# Shaping a minibinder against ribosome-binding factor A

A leucine stands on a loop of bacterial ribosome-binding factor A, offering a hydrophobic contact beside a helix rich in acidic side chains. A second helical stretch, near the end of the target chain, presents valine, isoleucine and leucine. A 92-residue minibinder is modelled across this site. All structures and binding effects described here come from computation, and none has been measured.

Target sequence: MSSKSADKHPYPRSARVNEILREVISDVIVRLEDLDDRLGLLTVTGVETTPDLRHATVFFDSLTPEAKAGLEDRRVQIQGQVNAQTKMKRTPKLDFRIDPAVRSGESVEEIIRRLHAEDEQN

Starting binder: QSLMFKLGEQVIELVKEYRDKPEFLIAAQRFLRPYQGLVWTYRKIKELEKKFKGQPEALKANPDYQRYMRRIERYDKRLTELFQDVLEVVNQ

Co-folded model of the target and the binder:
């Protein structure tokens, strides 16, 4: 809070886009979970866009082969709904992956930090 | 208050005592990852409750609200099972 007035580090443009996309993509996926049992229950843990905004990787806490197949089959639908909700000039091409922190043994403290950061934004 | 938030706080508190136990860290990670999704989902529900303040029938009929409530039920089931795994490690 106090660091925002004098020596600001505004989020890079891609970081703001990442947060918007995470929110919008999570909402789209919740609707698809009702339509495609292959998806199960998916938690989006992050989104990373390329600086030119042409590509975005969507990270999940878990991603079974069935869920990945369901997301892949619906990629164009998901991208269209993201475009409709964000009004971006270019909707990035989406890639769906398990969060690499899950595979590398992400520390419990890092997860807790994320939970606390989301709490403060409320 | 949701029971799952109470369980989440208990897992977070247990980290203070059990952070040097690899088996505990694995069980806690398995719980806390999907717990993030529960927190997100309740935030969406809270936003709808604010939007429909004083309009309980409109809220109950809202398709997104119904969808989020079903999602909470699914998280409750998964997180209850994962919490039992945490307890088993702690109680060894």
């Amino acid at each position: 809070m106090s660091s925002k007035s004098a020596d600001k580090h505004p989020y890079p443009r891609s970081a703001r886009v990442n947060e918007i996309l995470r929110e919008v993509i999570s909402d789209v996926i919740v609707r698809l979970e009702d339509l495609d049992d292959r998806l199960g229950l998916l938690t989006v843990t992050g989104v990373e866009t390329t600086p030119d905004l042409r590509h975005a990787t969507v990270f999940f806490d878990s991603l079974t082969p069935e869920a990945k197949a369901g997301l892949e089959d619906r990629r164009v639908q998901i991208q269209g709904q993201v475009n409709a909700q964000t009004k971006m000039k270019r909707t990035p091409k989406l890639d769906f992956r398990i969060d690499p922190a899950v595979r590398s043994g992400e520390s419990v403290e890092e997860i807790i930090r994320r939970l606390h950061a989301e709490d403060e934004q409320n | 208050q949701s029971l799952m938030f109470k369980l989440g706080e208990q897992v977070i508190e247990l980290v203070k005592e059990y952070r040097d136990k690899p088996e505990f860290l694995i069980a806690a990670q398995r719980f806390l990852r999907p717990y993030q999704g529960l927190v997100w989902t309740y935030r969406k529900i809270k936003e709808l409750e604010k939007k429909f303040k004083g309009q309980p029938e409109a809220l109950k009929a809202n398709p997104d609200y119904q969808r989020y409530m079903r999602r909470i039920e699914r998280y409750d089931k998964r997180l209850t099972e994962l919490f039992q795994d945490v307890l088993e490690v702690v109680n060894q």

Every swap is made in the binder, on the best design so far, and is judged against that design.

## The two main contact helices

Binder helix 2 reaches target I111 and L115, while helix 4 lies along target V30 and L41. Swapping P to W at position 34 and Q to Y at position 36 is predicted to reduce affinity. The tryptophan reaches target L41, and the tyrosine gains target R22 and E118 but gives up the glutamine's contact with I111 and hydrogen bond to R114. Larger rings evidently need not fit better, and the starting design stays.

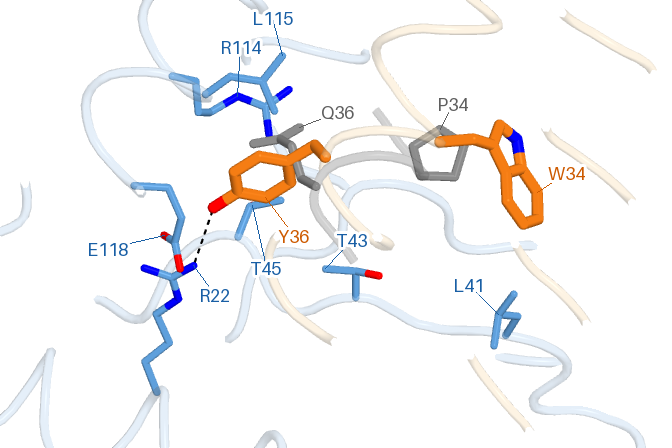
P34W and Q36Y near target R22, L41, R114 and L115, with old side chains gray, new ones orange and target residues blue. Each close-up shows one of several predicted models, with close polar atoms joined by dashes; a bond that most other predictions lack is treated as absent in the text.

For the variant with R to Y at position 71 and Y to A at position 75, the modelled interface binds far worse. The original pair flanks target L41, with a salt bridge to E33 and hydrogen bonds to T43 and the L42 backbone. The variant has no reliable placement on the target, so its contacts cannot be read.

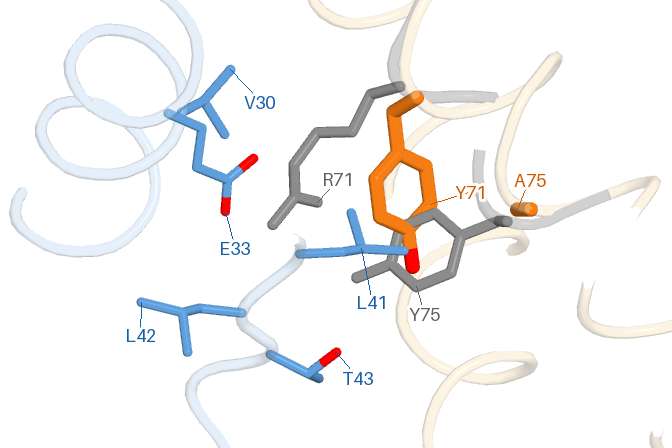
R71Y and Y75A laid onto the earlier design's pose, beside target E33, L41, L42 and T43.

Q to G at position 29 with P to K at position 34 is evaluated next, and the prediction is strongly favorable. The lysine forms a salt bridge with target D61 and a hydrogen bond to the L41 backbone. Glycine gives up a bond to the target E106 backbone, yet binder I26 now reaches target R103 and S104, perhaps because the helix can settle closer. Both swaps are carried forward.

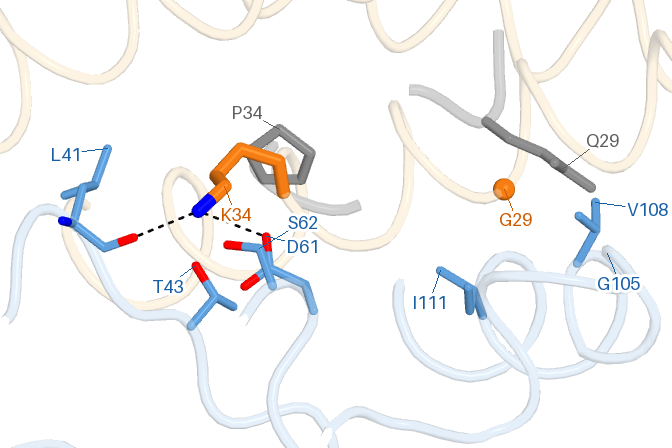
Q29G and P34K near target L41, D61, V108 and I111.

With Y to I at position 68 and R to W at position 71, predicted binding gets much worse. Isoleucine loses the tyrosine's hold on target D27 and V30. Tryptophan touches V30 but lacks the arginine's links to target E33 and L42, leaving this acidic stretch short of polar partners.

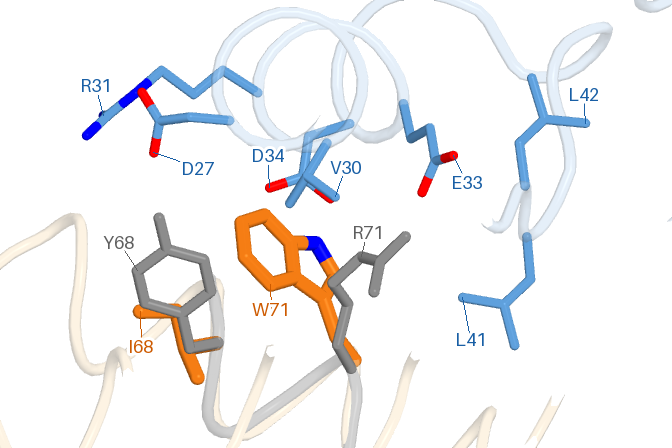
Y68I and R71W near target D27, V30, E33 and L42.

If K to L at position 34 and Y to M at position 35 were adopted, binding would probably be about the same. Methionine still covers target L115, while leucine forfeits the salt bridge to D61. That bridge therefore seems dispensable, but the best design so far stays.

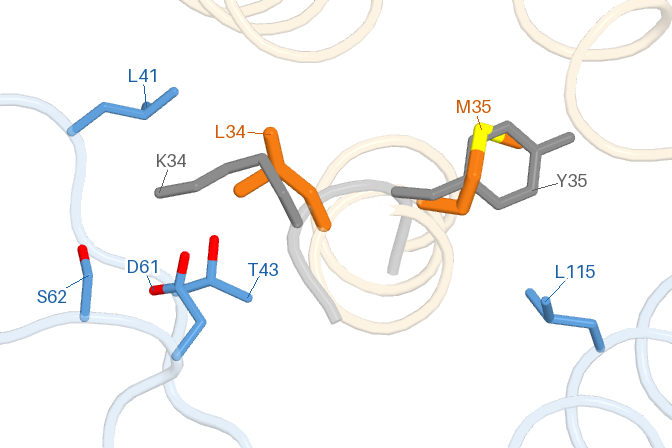
K34L and Y35M near target T43, D61 and L115.

## The charged contacts

K to E at position 44 with R to K at position 67 is predicted to reduce affinity sharply. The first swap replaces a salt bridge to target E23 with a like charge that makes no lasting contact. The second moves a bridge from target D34 to D27. Charge reversal is a plausible cause, though the swaps are not separated.

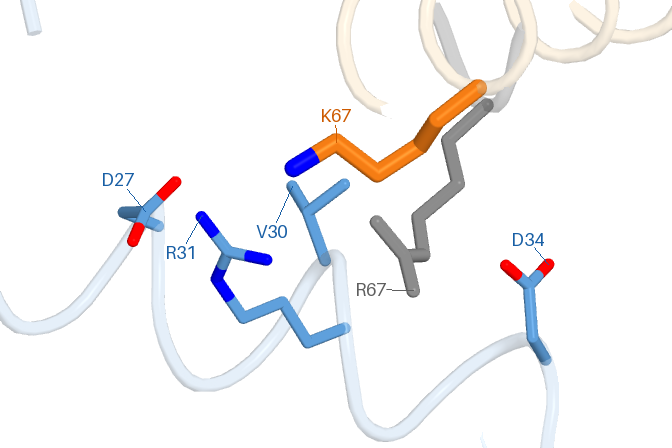
R67K near target D27, V30, R31 and D34.

For the variant with R to K at position 19, the modelled interface binds no differently. The shorter lysine only grazes target E109, suggesting that the arginine's salt bridge from this binder loop adds little.

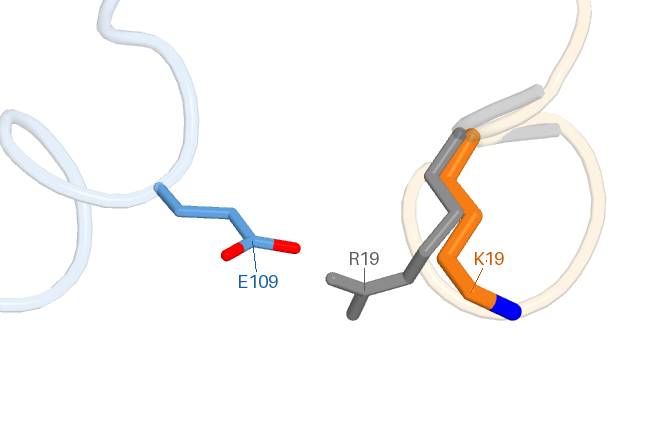
R19K beside target E109.

The prediction for R to K at position 74 is neutral. Lysine loses a hydrogen bond to the target G40 backbone but still rests against L41, which may be the more useful contact. Both arginines are retained.

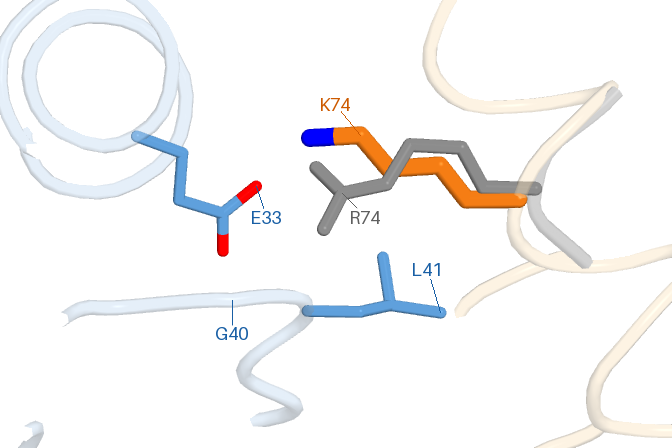
R74K near target E33, G40 and L41.

With R to Y at position 19 and R to E at position 33, predicted binding gets worse. Tyrosine loses target E109, a bridge that already looked expendable. Glutamate keeps much of the arginine's packing but brings negative charge near target D99, making repulsion the likelier explanation.

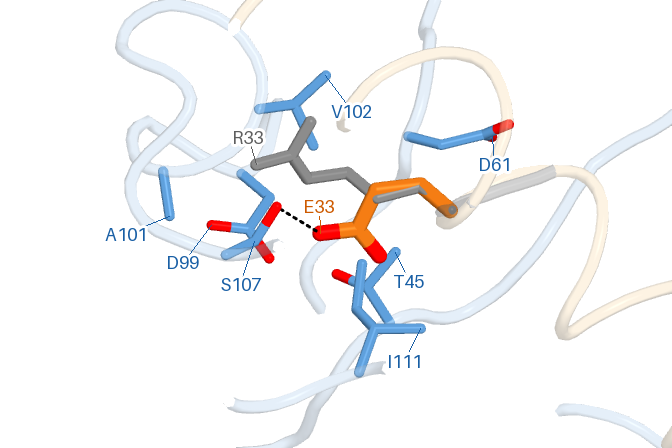
R33E near target D61, D99, V102 and S107.

If R to H at position 67 were adopted, binding would probably be compromised. Histidine still touches target V30, but offers D34 a hydrogen bond in place of a salt bridge, and binder Y75 loses its bond to target T43. A long, reliably positive side chain appears to suit this position.

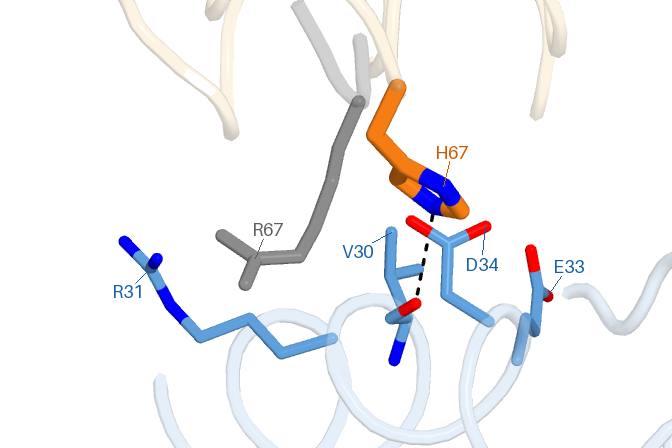
R67H near target V30, R31 and D34.

K to P at position 34 with R to K at position 71 is predicted to enhance affinity. The restored proline rests against target D61. Lysine preserves both the E33 salt bridge and the L42 backbone bond, and binder R78 regains target L41. These contacts do not clearly explain the gain, but both swaps are carried forward.

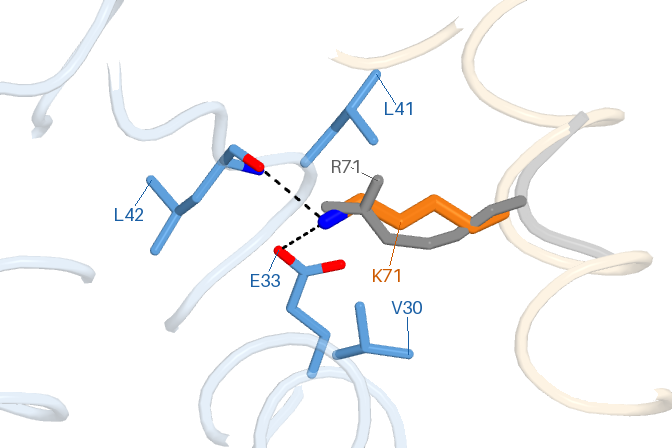
R71K near target V30, E33, L41 and L42.

For the variant with R to Q at position 19 and Y to K at position 35, the modelled interface binds about as well. Contacts with target E109 and L115 both become marginal, so these binder positions appear tolerant. Neither swap is kept.

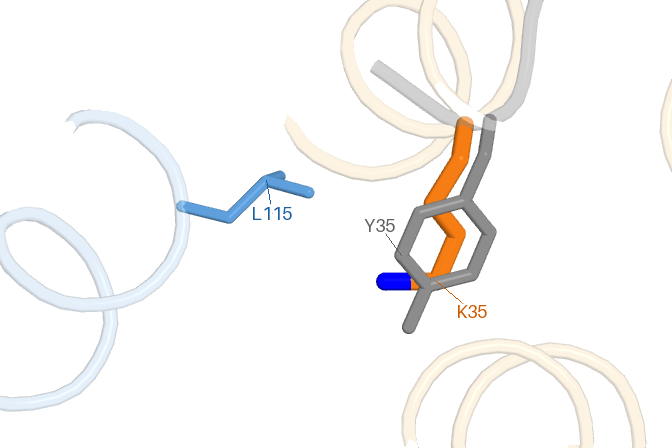
Y35K beside target L115.

## The hydrophobic and aromatic contacts

The prediction for L to V at position 25 with Y to S at position 75 is strongly unfavorable. Valine falls short of target V108, while serine scarcely reaches L41 and loses the T43 hydrogen bond. Shrinking both side chains probably uncovers hydrophobic surface in separate parts of the site.

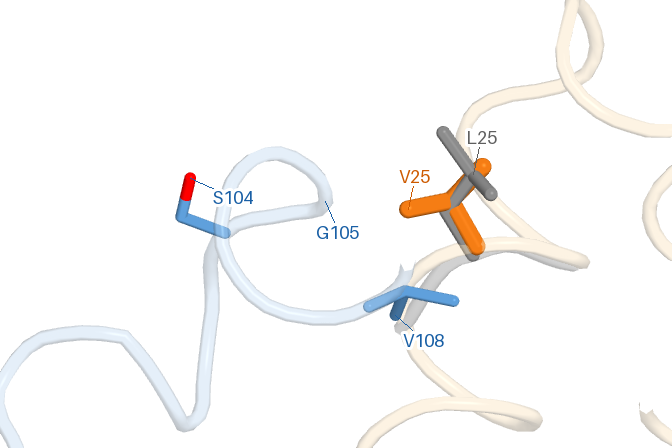
L25V near target S104, G105 and V108.

With Q to Y at position 36 and Y to I at position 68, predicted binding gets much worse. The new tyrosine bonds to target E118 but again loses I111. Isoleucine loses target D27 and only brushes V30. Each swap has now appeared in another weakened variant, though neither has been tested alone.

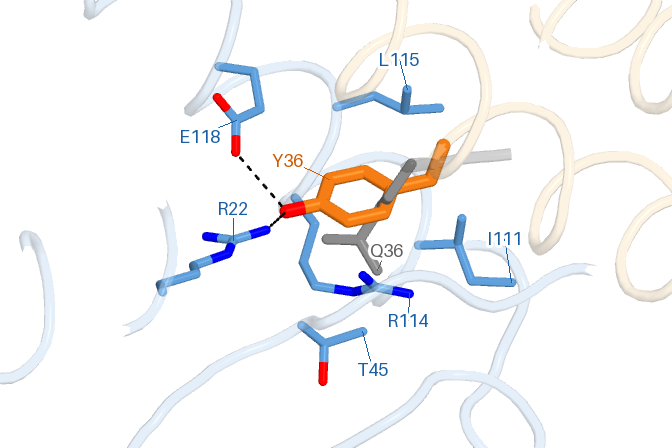
Q36Y near target R22, I111, R114, L115 and E118.

If L to I at position 32 and R to V at position 33 were adopted, binding would probably suffer. Isoleucine touches more of the target's hydrophobic helix, but binder V15 and L25 lose target V108, and valine lacks the arginine's hydrogen bonds. Neighboring beta-branched residues, which helices accommodate poorly, may disturb the fit.

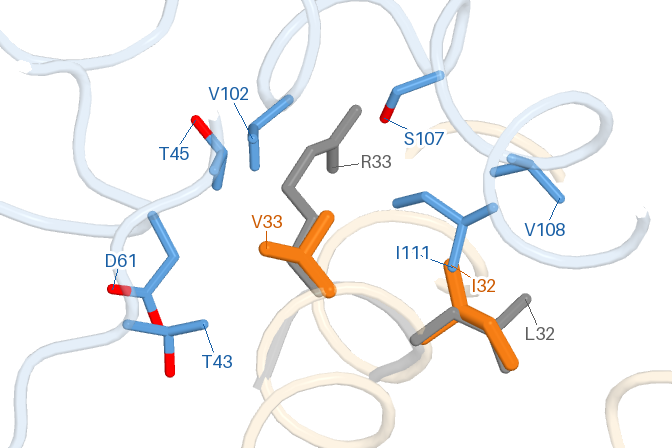
L32I and R33V near target D61, V102, V108 and I111.

R to S at position 70 with Y to W at position 75 is predicted to reduce affinity greatly. Serine abandons the salt bridge to target D34. Tryptophan still covers L41 but loses the T43 hydrogen bond, suggesting that hydrophobic coverage cannot make up for the missing polar links.

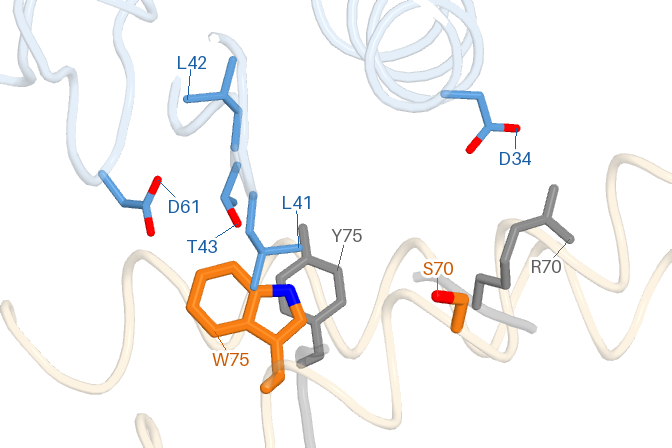
R70S and Y75W near target D34, L41 and T43.

For the variant with Y to F at position 68, the modelled interface binds no differently. Phenylalanine loses the hydrogen bond to target D27 but keeps V30. Set beside the isoleucine variants, this suggests that the ring matters more than its hydroxyl. Tyrosine stays.

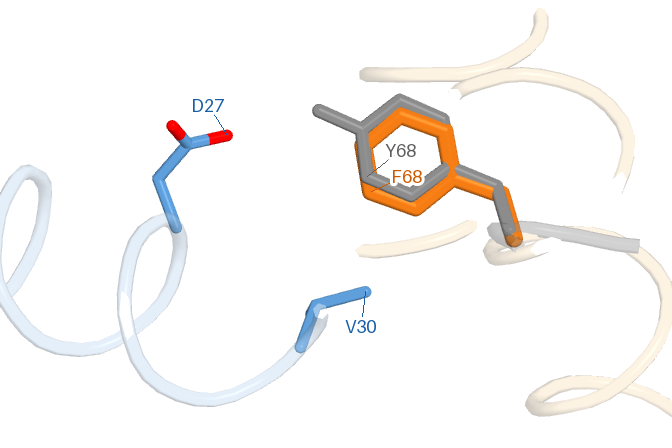
Y68F near target D27 and V30.

The prediction for Q to F at position 36 with R to M at position 78 is unfavorable. Methionine still touches target L41. Phenylalanine loses the glutamine's hydrogen bonds to target R22 and R114 and, like tyrosine before it, misses I111.

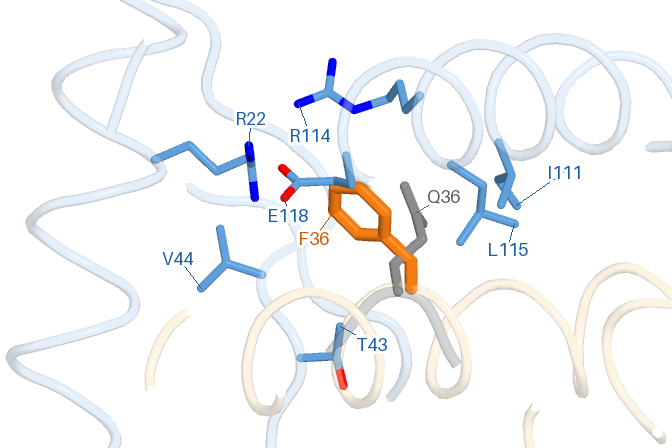
Q36F near target R22, I111, R114 and L115.

With R to A at position 33, predicted binding gets better. Alanine sheds the arginine's hydrogen bonds yet still meets target D61 and V102, and binder R74 gains a salt bridge to target D34. A small, helix-favoring residue may sit more easily here than arginine, glutamate or valine. The swap is kept.

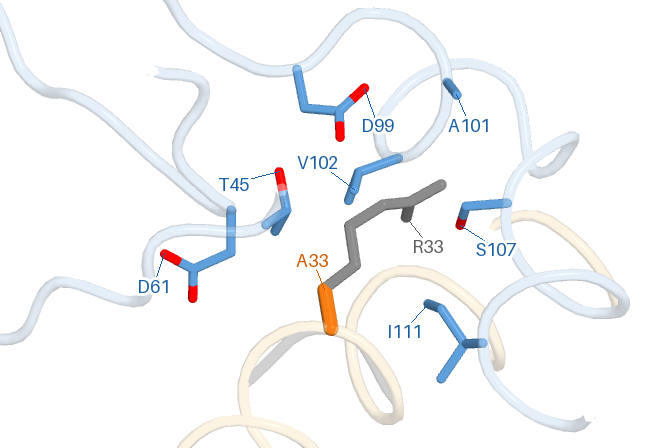
R33A near target D61, V102, S107 and I111.

## The whole interface

The best design overall differs from the start by Q to G at position 29, R to A at position 33 and R to K at position 71. It is predicted to bind far better, with a confidently modelled interface.

Final binder: QSLMFKLGEQVIELVKEYRDKPEFLIAAGRFLAPYQGLVWTYRKIKELEKKFKGQPEALKANPDYQRYMRKIERYDKRLTELFQDVLEVVNQ

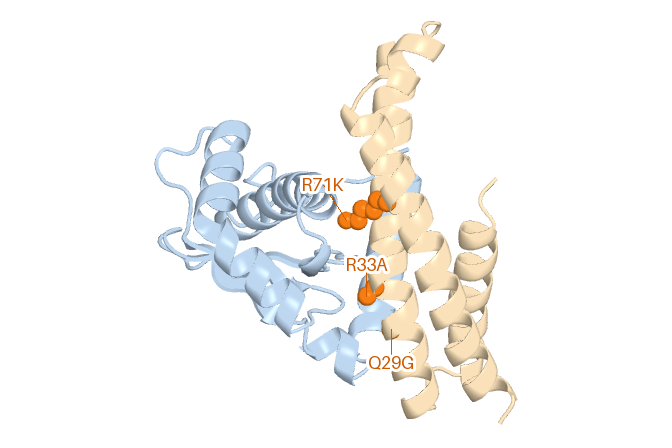
The final complex, with the target pale blue, the binder pale orange and the side chains that differ from the start as orange spheres.

The predictions favor hydrophobic coverage of target V108, I111, I112 and L115, supplied by binder I12, V15, L25, L32 and V39. On helix 2 they favor small residues at positions 29 and 33, although only the alanine was tested alone, and glutamine at 36, which combines packing with a hydrogen bond.

Against the target's acidic helix, they favor positive side chains: binder K44 facing target E23, R67 and R70 facing D34, and K71 facing E33. Target V30 appears to want an aromatic ring at binder position 68, and target L41 and T43 a tyrosine at 75. Binder positions 19, 34 and 35 allow some variety, and 74 accepts lysine.

The predictions discourage acidic residues at 33 or 44, aromatic rings at 36 or 71, histidine at 67, and shortened side chains at 25, 70 or 75. Most of these cautions come from paired swaps, so the share of each is uncertain.